A leucine near the end of a helix is the landmark of this site on a helix-turn-helix transcriptional regulator from Enterobacterales. The starting antibody Fv both packs against it and hydrogen-bonds to its backbone.

Target: MIGLRIKEERERLSLTQQGLADAIGVAKRTFIDWEKDRTSPTAVQLSALSEIGVDVLYVVTGMRSQPVVAPYESQEKKELMDAFDDMSPEQRRAILEVGKVLTQPKPSKFAS

Starting Fv: VH: DVQLQESGPSLVKPSQTLSLTCSVTGDLVEYRQWSWIRKFPGNRLEYMGFVFPGDKAFYNPSLKSRISITRDTSKNQYYLDLNSVTTEDTATYYCANFNLEYWGQGTLVTVSA VL: DIVLTQSPATLSVTPGNSVSLSCRASQSVKNYFHWYQQKSHESPRLLIKYASTLESGIPSRFSGSGSGTDFTLSINSVETEDFGMYFCQQHEALLYTFGGGTKLEIK

Predicted complex (target, then binder):
């Protein structure tokens, strides 16, 4: 459980087991044992993982940290969200109505 | 479709700090690792280091006392500072993503009096 | 540091012939190993990732093989646009390192 999520985060960061172990100053064997759920990181080791960008809330709980912007979202989505924040309530409502019209279901719930 | 573009001076005097900017489009600097690499005359490539999403950086030990890699997520840019340069720092400098799949076009920096 | 030794330093070939380039690592890098091409006045271009996986958009005449310490890039029926520098690179260790390069030139 925890070990699988550590592996997922390492792979998301494109790190080898050796690379991640070196980045946080632990033996490769120790890191491998974490991924296999033989042992778990200490609180200090979780802090070290967080410093390099591991989502330690996800590792411990299975729940992603609440993102400001999703890491894999496009620049276009960020620009749209920024523009939306600058809109008046009336403008926001209008954009939401346009979004509904443009995303009428054809087995897809995905918007721009 | 990630694109990277280096910018900065093409000529730096010995003992000064070499400062370069990489502008990134098509991805968010905040959420990935980003690299600096250089190619010396004679075609030798050297990996200089990278910055983590957690804002910690890793540096090539040969450069550790002189190098700084930082970022500005509001501008979607990251930076190289190399202190106390000598003529041996003359090279073409590249920014790239962590997996070295996407490279900038490179910028030649000459260190000379 | 993991040292990558490329051989030969220069390889002369007539277009249409096939060639192989060698890269040897000072210790095992498993398959955490890439090949790059760099032509004059261009940035390096990723050809082969993870020792043997062809990068999207790279012609199928390129292939990679090997694991651990010994790696080979093969170019079947070299074309005129293939001339230039070829570099190997490992990413097993956090400090990435490159080979010294092989220059592929017309015979």
């Amino acid at each position: 459980m925890i070990g699988l999520r550590i592996k997922e985060e390492r792979e998301r960061l494109s790190l080898t087991q050796q690379g991640l172990a070196d980045a946080i100053g632990v033996a490769k064997r120790t890191f491998i044992d974490w991924e296999k759920d033989r042992t778990s990181p200490t609180a200090v080791q979780l802090s070290a993982l967080s410093e390099i960008g591991v989502d330690v809330l996800y590792v411990v709980t299975g729940m992603r940290s609440q993102p400001v912007v999703a890491p894999y979202e496009s620049q276009e989505k960020k620009e749209l969200m920024d523009a939306f924040d600058d809109m008046s309530p009336e403008q926001r409502r209008a954009i939401l109505e346009v979004g509904k019209v443009l995303t009428q279901p054809k087995p897809s719930k995905f918007a721009s | 479709d990630v694109q990277l573009q280096e910018s900065g001076p093409s000529l730096v005097k010995p003992s000064q700090t070499l400062s370069l900017t990489c502008s990134v489009t098509g991805d968010l600097v905040e959420y990935r690792q980003w690299s600096w690499i250089r190619k010396f005359p004679g075609n030798r490539l050297e990996y200089m280091g990278f910055v983590f999403p957690g804002d910690k950086a890793f540096y090539n030990p040969s450069l550790k006392s002189r190098i700084s890699i930082t970022r500005d997520t509001s501008k979607n840019q990251y930076y190289l500072d190399l202190n106390s340069v000598t003529t041996e720092d003359t090279a073409t400098y590249y920014c790239a993503n962590f997996n070295l799949e996407y490279w900038g076009q490179g910028t030649l920096v000459t260190v000379s009096a | 540091d993991i040292v990558l030794t490329q051989s030969p330093a220069t390889l002369s070939v007539t277009p249409g012939n096939s060639v192989s380039l060698s890269c040897r690592a000072s210790q095992s890098v498993k398959n955490y190993f890439h090949w790059y091409q760099q032509k004059s006045h261009e940035s390096p271009r990723l050809l082969i990732k993870y020792a043997s996986t062809l990068e999207s958009g790279i012609p199928s005449r390129f292939s990679g093989s090997g694991s651990g310490t010994d790696f080979t890039l093969s170019i079947n029926s070299v074309e005129t646009e293939d001339f230039g520098m070829y570099f190997c690179q490992q990413h097993e260790a956090l400090l990435y390192t490159f080979g010294g390069g092989t220059k592929l030139e017309i015979k």

Every structure here, and every call on whether binding rises, falls or holds, is computed rather than measured. H: and L: mark the binder's heavy and light chains, and unprefixed residues belong to the target. Numbering runs sequentially along each chain.

That leucine is Leu13. The heavy chain covers it along with Ser14, Leu15 and Ile52, while the light chain reaches Thr16, Gly19, Ala23 and Lys28. Each step mutates the template, meaning the best design so far.

## Step 1: H:Gly54 and L:Leu94

The mutations are H:glycine 54 to alanine and L:leucine 94 to tyrosine. The glycine, in CDR-H2, grazes Ser50 through Gly53, and the leucine, in CDR-L3, rests on Gly19 and Ala23.

Predicted binding drops sharply, so the template stays. No reliable pose emerges. Glycine and alanine make a shallow patch on a helix, where tyrosine may be too bulky, though either mutation could be responsible.

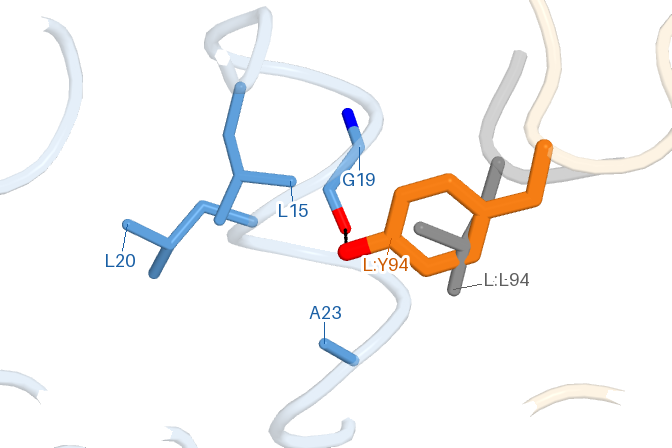
L:leucine 94 to tyrosine, with the old side chain gray, the new one orange, and target Leu15, Gly19, Leu20 and Ala23 blue. Only one of the repeated predictions is pictured each time, with dashes for its possible hydrogen bonds; only those that persist from model to model count as bonds in the text.

## Step 2: H:Tyr31 and L:Tyr32

Next come H:tyrosine 31 to glycine in CDR-H1 and L:tyrosine 32 to glutamine in CDR-L1. The rings lie against Val69 and Thr16, respectively.

The modelled complex is about as stable as before, and the template is kept. L:Gln32 still meets Thr16, H:Gly31 only brushes Arg12, and H:Phe52 loses Leu15. Neither tyrosine ring seems essential.

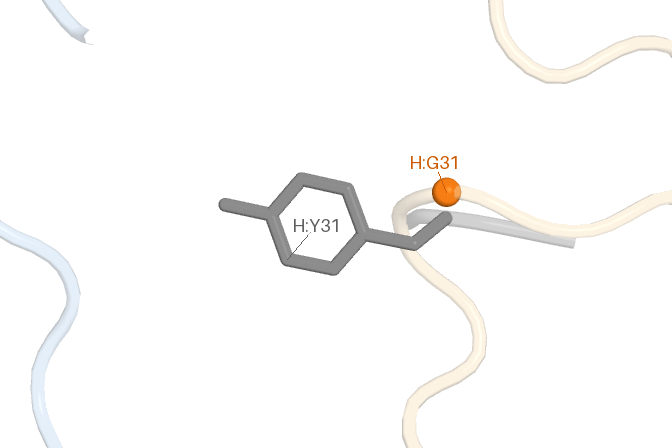
H:tyrosine 31 to glycine, with the old binder overlaid on the new pose.

## Step 3: H:Phe98 and L:Tyr32

This step pairs H:phenylalanine 98 to isoleucine with L:tyrosine 32 to isoleucine. The CDR-H3 phenylalanine covers Ser14 and Leu15, and the tyrosine touches Thr16.

The pair weakens predicted binding and is dropped. L:Ile32 keeps Thr16, but H:Ile98 hardly reaches Ser14, and H:Asn99 loses its hydrogen bond there. A branched side chain probably covers this loop less well than a broad ring.

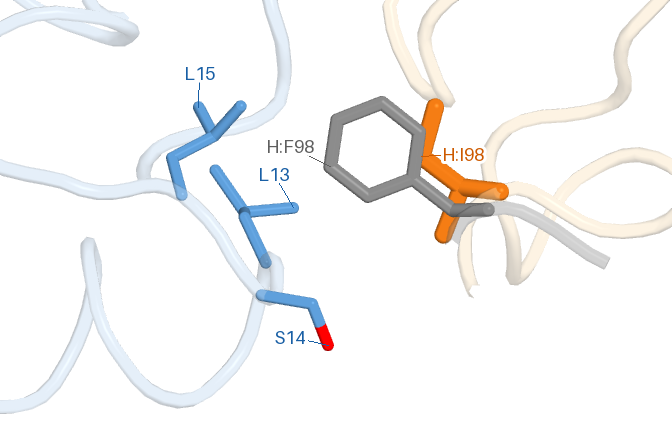
H:phenylalanine 98 to isoleucine beside Leu13, Ser14 and Leu15.

## Step 4: H:Lys56 and H:Phe98

Here the mutations are H:lysine 56 to histidine and H:phenylalanine 98 to valine. The CDR-H2 lysine hydrogen-bonds to the Ala23 backbone, while the ring sits over Ser14 and Leu15.

Computed binding goes far down, and the template stands. With no trustworthy pose to inspect, my guess is that both shorter side chains fall short of their partners.

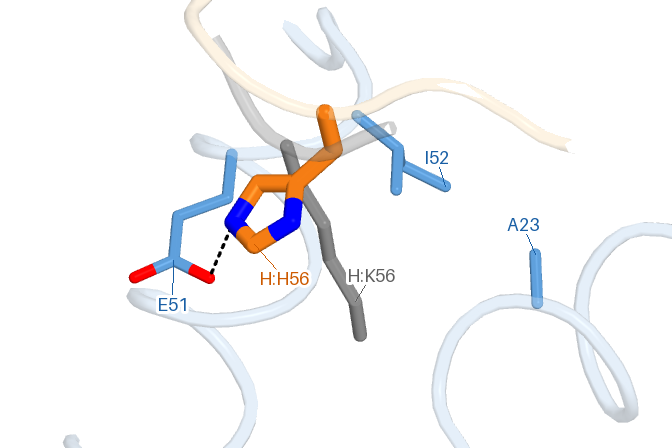
H:lysine 56 to histidine with Ala23, Glu51 and Ile52.

## Step 5: H:Tyr31 and H:Asp55

Now take H:tyrosine 31 to proline and H:aspartate 55 to glycine. The tyrosine leans on Val69, and the CDR-H2 aspartate skims Glu51.

Predicted stability is essentially unchanged, so neither mutation is adopted. The pose shifts, and neither new residue holds a steady contact. Both original side chains look peripheral.

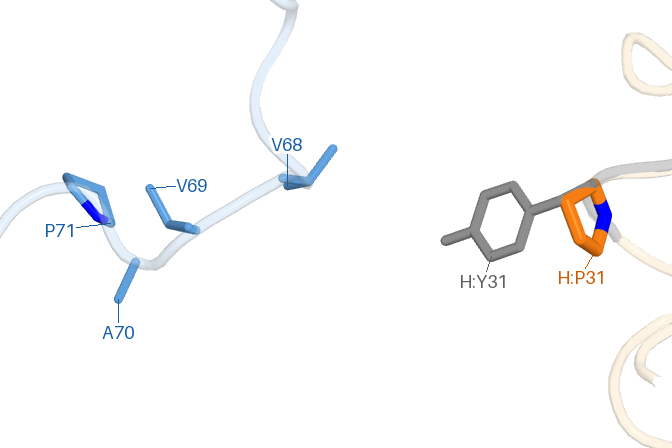
H:tyrosine 31 to proline near Val68, Val69, Ala70 and Pro71.

## Step 6: H:Pro53 and H:Phe98

H:proline 53 to phenylalanine comes with H:phenylalanine 98 to threonine. The CDR-H2 proline contacts Leu13, and H:Phe98 contacts Ser14 and Leu15.

Together they greatly weaken modelled binding and are discarded. The pose is too uncertain to read. Crowding near Leu13 and lost coverage of the adjoining loop are both plausible causes.

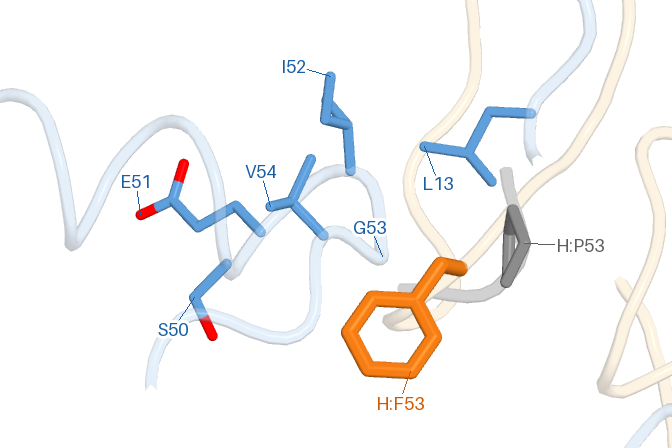
H:proline 53 to phenylalanine, overlaid on the earlier pose, with Leu13 and Ser50 through Val54.

## Step 7: H:Pro53 and L:Tyr32

The mutations are H:proline 53 to isoleucine and L:tyrosine 32 to histidine. The old residues touch Leu13 and Thr16, respectively.

Predicted binding goes up, and this becomes the template. Both new residues keep those partners. H:Gly54 gains a backbone-to-backbone hydrogen bond with Ile52, and the L:Leu94 backbone bonds to Asp22, while the bonds from H:Lys56 to Ala23 and H:Asn99 to Ser14 disappear. Isoleucine may preserve hydrophobic packing while freeing the loop from proline's constraint, though the histidine could contribute too.

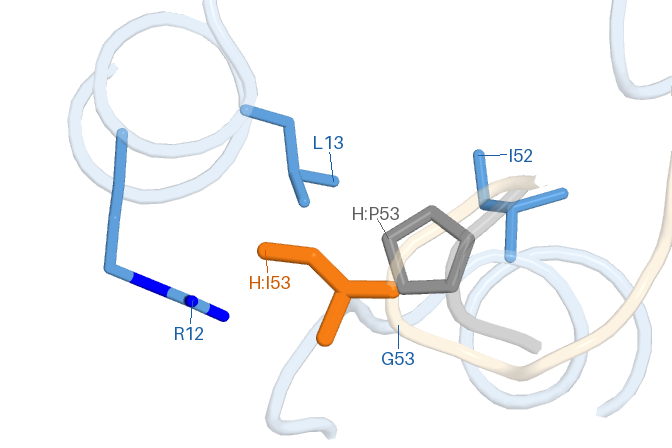
H:proline 53 to isoleucine among Arg12, Leu13, Ile52 and Gly53.

## Step 8: H:Leu28 and L:Leu94

Next are H:leucine 28 to arginine and L:leucine 94 to methionine. H:Leu28, in CDR-H1, lies against Lys78. L:Leu94 spans Gly19, Asp22 and Ala23, with its backbone bonded to Asp22.

The computed complex is strongly destabilized, so the template holds. H:Arg28 finds no lasting partner and L:Met94 loses Asp22. New CDR-H2 contacts with Glu51 and Ile52 evidently do not compensate. Flexible methionine may seat less well on the helix, but losing Lys78 could also matter.

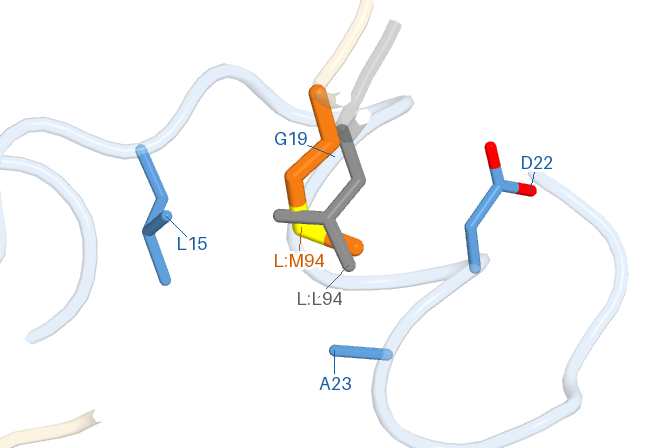
L:leucine 94 to methionine with Leu15, Gly19, Asp22 and Ala23.

## Step 9: H:Gln33 and H:Phe52

This step combines H:glutamine 33 to phenylalanine with H:phenylalanine 52 to tyrosine. The CDR-H1 glutamine hydrogen-bonds to the Leu13 backbone, and the CDR-H2 ring nestles among Leu15, Ala23 and Ile52.

These mutations are expected to weaken binding severely and are left behind. No dependable pose results. Phenylalanine cannot replace the glutamine's hydrogen bond, and tyrosine brings a hydroxyl to a greasy patch, so either may be costly.

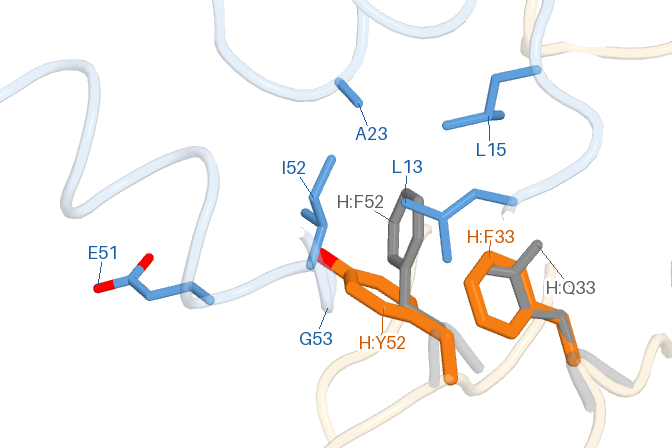
H:phenylalanine 52 to tyrosine and H:glutamine 33 to phenylalanine, overlaid on the earlier pose, near Leu13, Leu15, Ala23 and Ile52.

## Step 10: H:Ile53 and L:Leu94

Consider H:isoleucine 53 to alanine with L:leucine 94 to valine. The isoleucine meets Leu13, and the leucine covers Gly19, Asp22 and Ala23.

Modelled binding falls steeply, and the template is retained. The variant has no convincing pose. Trimming both side chains probably removes too much hydrophobic contact.

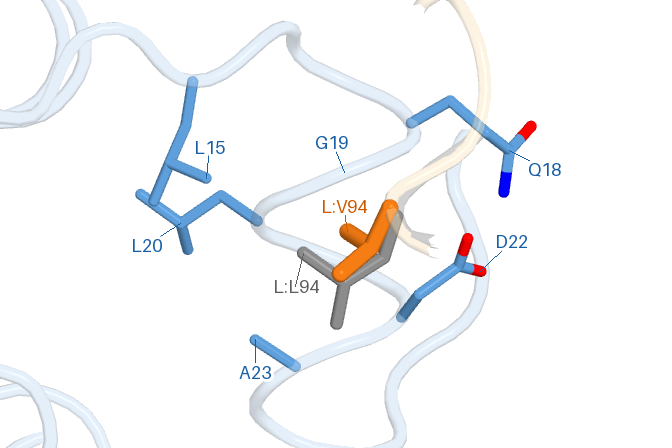
L:leucine 94 to valine, overlaid on the earlier pose, near Leu15, Gly19, Asp22 and Ala23.

## Step 11: H:Tyr31 and H:Ile53

The mutations are H:tyrosine 31 to isoleucine and H:isoleucine 53 to valine. The tyrosine now only grazes Val69, while H:Ile53 presses on Leu13.

The predicted complex is less stable, so neither is kept. H:Ile31 has no steady partner. H:Val53 touches Leu13 and Gly53, but L:Leu94 loses its bond to Asp22. Since position 31 tolerates glycine and proline, the shorter valine is the likelier cause.

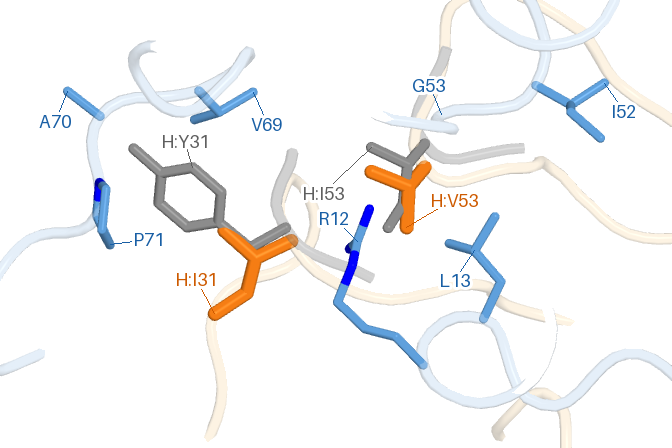
H:isoleucine 53 to valine and H:tyrosine 31 to isoleucine near Leu13, Ile52, Gly53 and Val69.

## Step 12: H:Glu30 and L:Lys30

Now come H:glutamate 30 to arginine in CDR-H1 and L:lysine 30 to glycine in CDR-L1. The glutamate has no regular target contact, and the lysine sits near Lys28, also positive.

The pair strengthens computed binding and enters the template. Neither new residue steadily touches the target, but the pose shifts and L:Glu92 gains a backbone-to-backbone hydrogen bond with Gly19. Relief of charge repulsion is a reasonable explanation. The contacts reveal no role for the arginine.

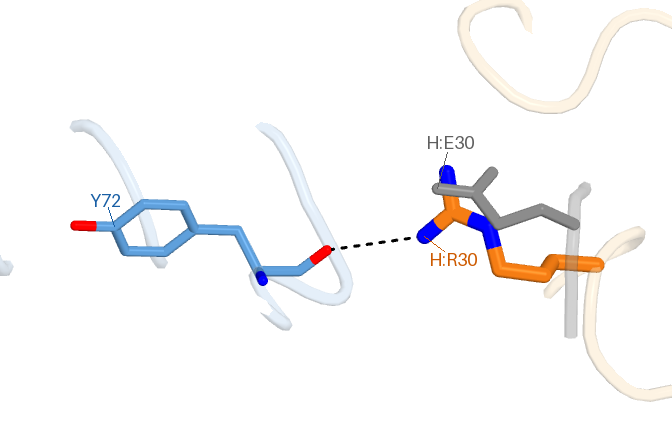
H:glutamate 30 to arginine with Tyr72.

## Step 13: H:Gly54 and H:Glu101

H:glycine 54 to threonine is paired with H:glutamate 101 to aspartate. The glycine shares a backbone hydrogen bond with Ile52, and the CDR-H3 glutamate has no steady target partner.

Predicted binding rises, and both mutations join the template. H:Thr54 packs against Glu51 and hydrogen-bonds to its backbone. H:Ile53 picks up Gly53, while H:Phe52 loses Leu15. Threonine, offering both a hydroxyl and a methyl, probably helps, although an indirect effect of the noncontacting H:Asp101 remains possible.

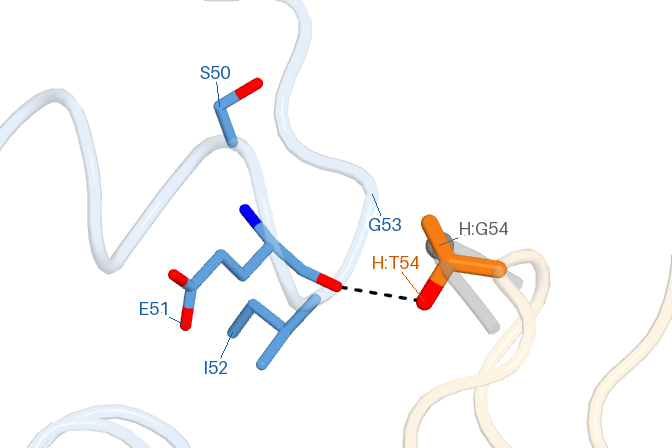
H:glycine 54 to threonine beside Ser50, Glu51, Ile52 and Gly53.

## Step 14: H:Tyr31 and L:Leu94

Here we have H:tyrosine 31 to phenylalanine and L:leucine 94 to asparagine. The tyrosine no longer holds a target contact, while the leucine still covers Gly19, Asp22 and Ala23.

The change destabilizes the modelled complex and is dropped. H:Phe31 stays unengaged. In a shifted pose, L:Asn94 keeps Asp22 and bonds to the Gly19 backbone but loses Ala23, and L:Glu92 loses its own Gly19 bond. The new polar contact seems a poor trade for leucine's packing.

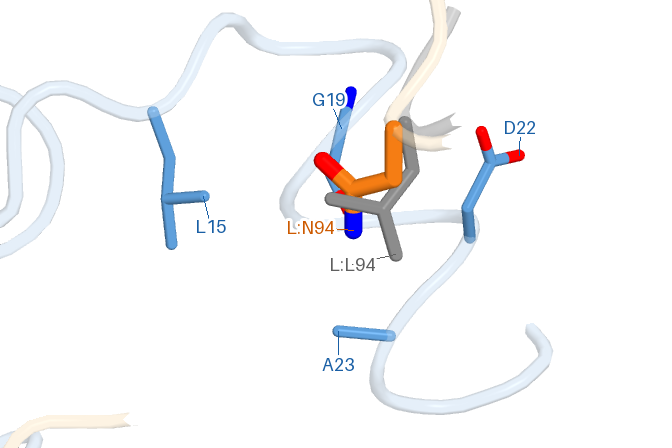
L:leucine 94 to asparagine with Leu15, Gly19, Asp22 and Ala23, the old binder overlaid on the new pose.

## Step 15: H:Phe52 and L:Glu92

The mutations are H:phenylalanine 52 to tryptophan and L:glutamate 92 to methionine. The ring rests on Ile52. The CDR-L3 glutamate forms a salt bridge with Lys28, touches Gln18, and bonds through its backbone to Thr16 and Gly19.

They weaken predicted binding, so the template stays. The pose shifts, with H:Trp52 reaching Leu15 and Ala23 as well as Ile52. L:Met92 keeps everything except the salt bridge. Losing that charge pair may outweigh the extra packing, or tryptophan's bulk may itself displace the binder.

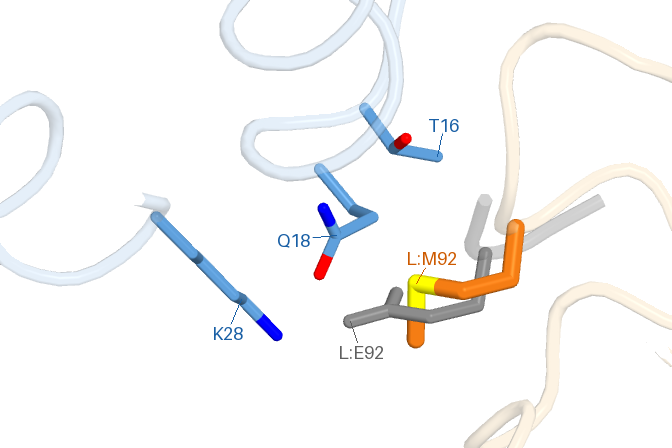
L:glutamate 92 to methionine with Thr16, Gln18 and Lys28.

## Step 16: H:Lys56 and H:Phe98

This step brings H:lysine 56 to leucine and H:phenylalanine 98 to valine. The lysine now lies along Glu51 and Ile52, forming a salt bridge with Glu51. The ring covers Ser14 and Leu15.

Computed binding goes down, and the template is unchanged. The pose moves, H:Leu56 keeps only packing against Glu51, and H:Val98 scarcely reaches Ser14. Lost charge pairing and lost loop coverage probably both contribute.

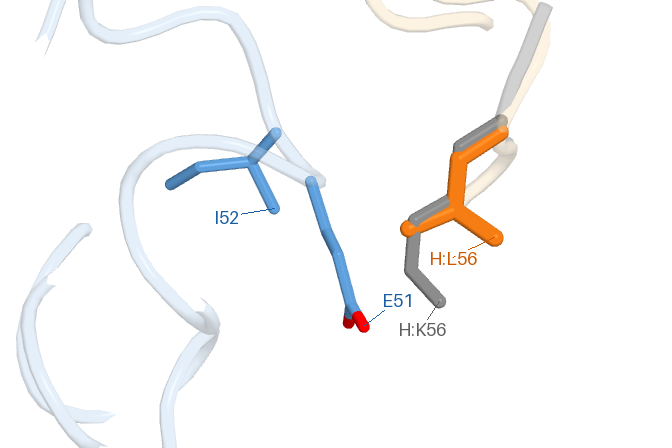
H:lysine 56 to leucine with Glu51 and Ile52, the old binder overlaid on the new pose.

## What the target wants

The best design is the template from step 13, predicted to bind far better than the start. It carries H:Ile53 and L:His32 from step 7, H:Arg30 and L:Gly30 from step 12, and H:Thr54 and H:Asp101 from step 13.

Final Fv: VH: DVQLQESGPSLVKPSQTLSLTCSVTGDLVRYRQWSWIRKFPGNRLEYMGFVFITDKAFYNPSLKSRISITRDTSKNQYYLDLNSVTTEDTATYYCANFNLDYWGQGTLVTVSA VL: DIVLTQSPATLSVTPGNSVSLSCRASQSVGNHFHWYQQKSHESPRLLIKYASTLESGIPSRFSGSGSGTDFTLSINSVETEDFGMYFCQQHEALLYTFGGGTKLEIK

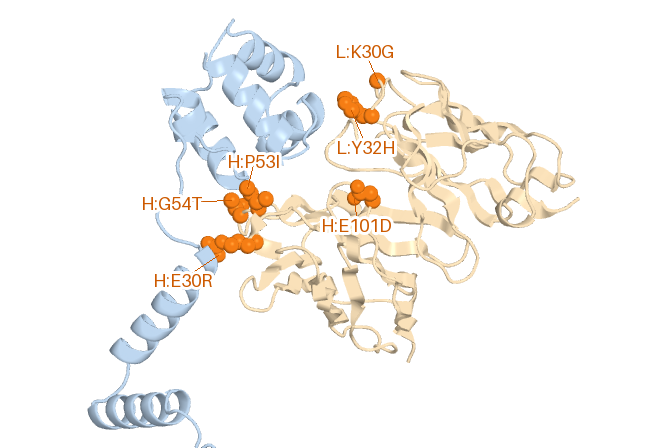
The final complex, with the target pale blue, the binder pale orange, and side chains that differ from the start as orange spheres.

Because the mutations come in pairs, preferences at single positions are inferences. The predictions favor a closely fitted hydrophobic center: isoleucine at H:53 against Leu13, phenylalanine at H:52 against Ile52, phenylalanine at H:98 over Ser14 and Leu15, and leucine at L:94 on Gly19, Asp22 and Ala23.

Around that center, they favor side chains that hydrogen-bond to the target's backbone, H:Gln33 at Leu13 and H:Thr54 at Glu51. They also favor complementary charges, with L:Glu92 facing Lys28 and H:Lys56 facing Glu51. H:31 and L:32 look more forgiving.

The predictions argue against shrinking H:Phe98, changing the size or polarity of H:Ile53 or L:Leu94, neutralizing either salt bridge, or placing a positive charge beside Lys28.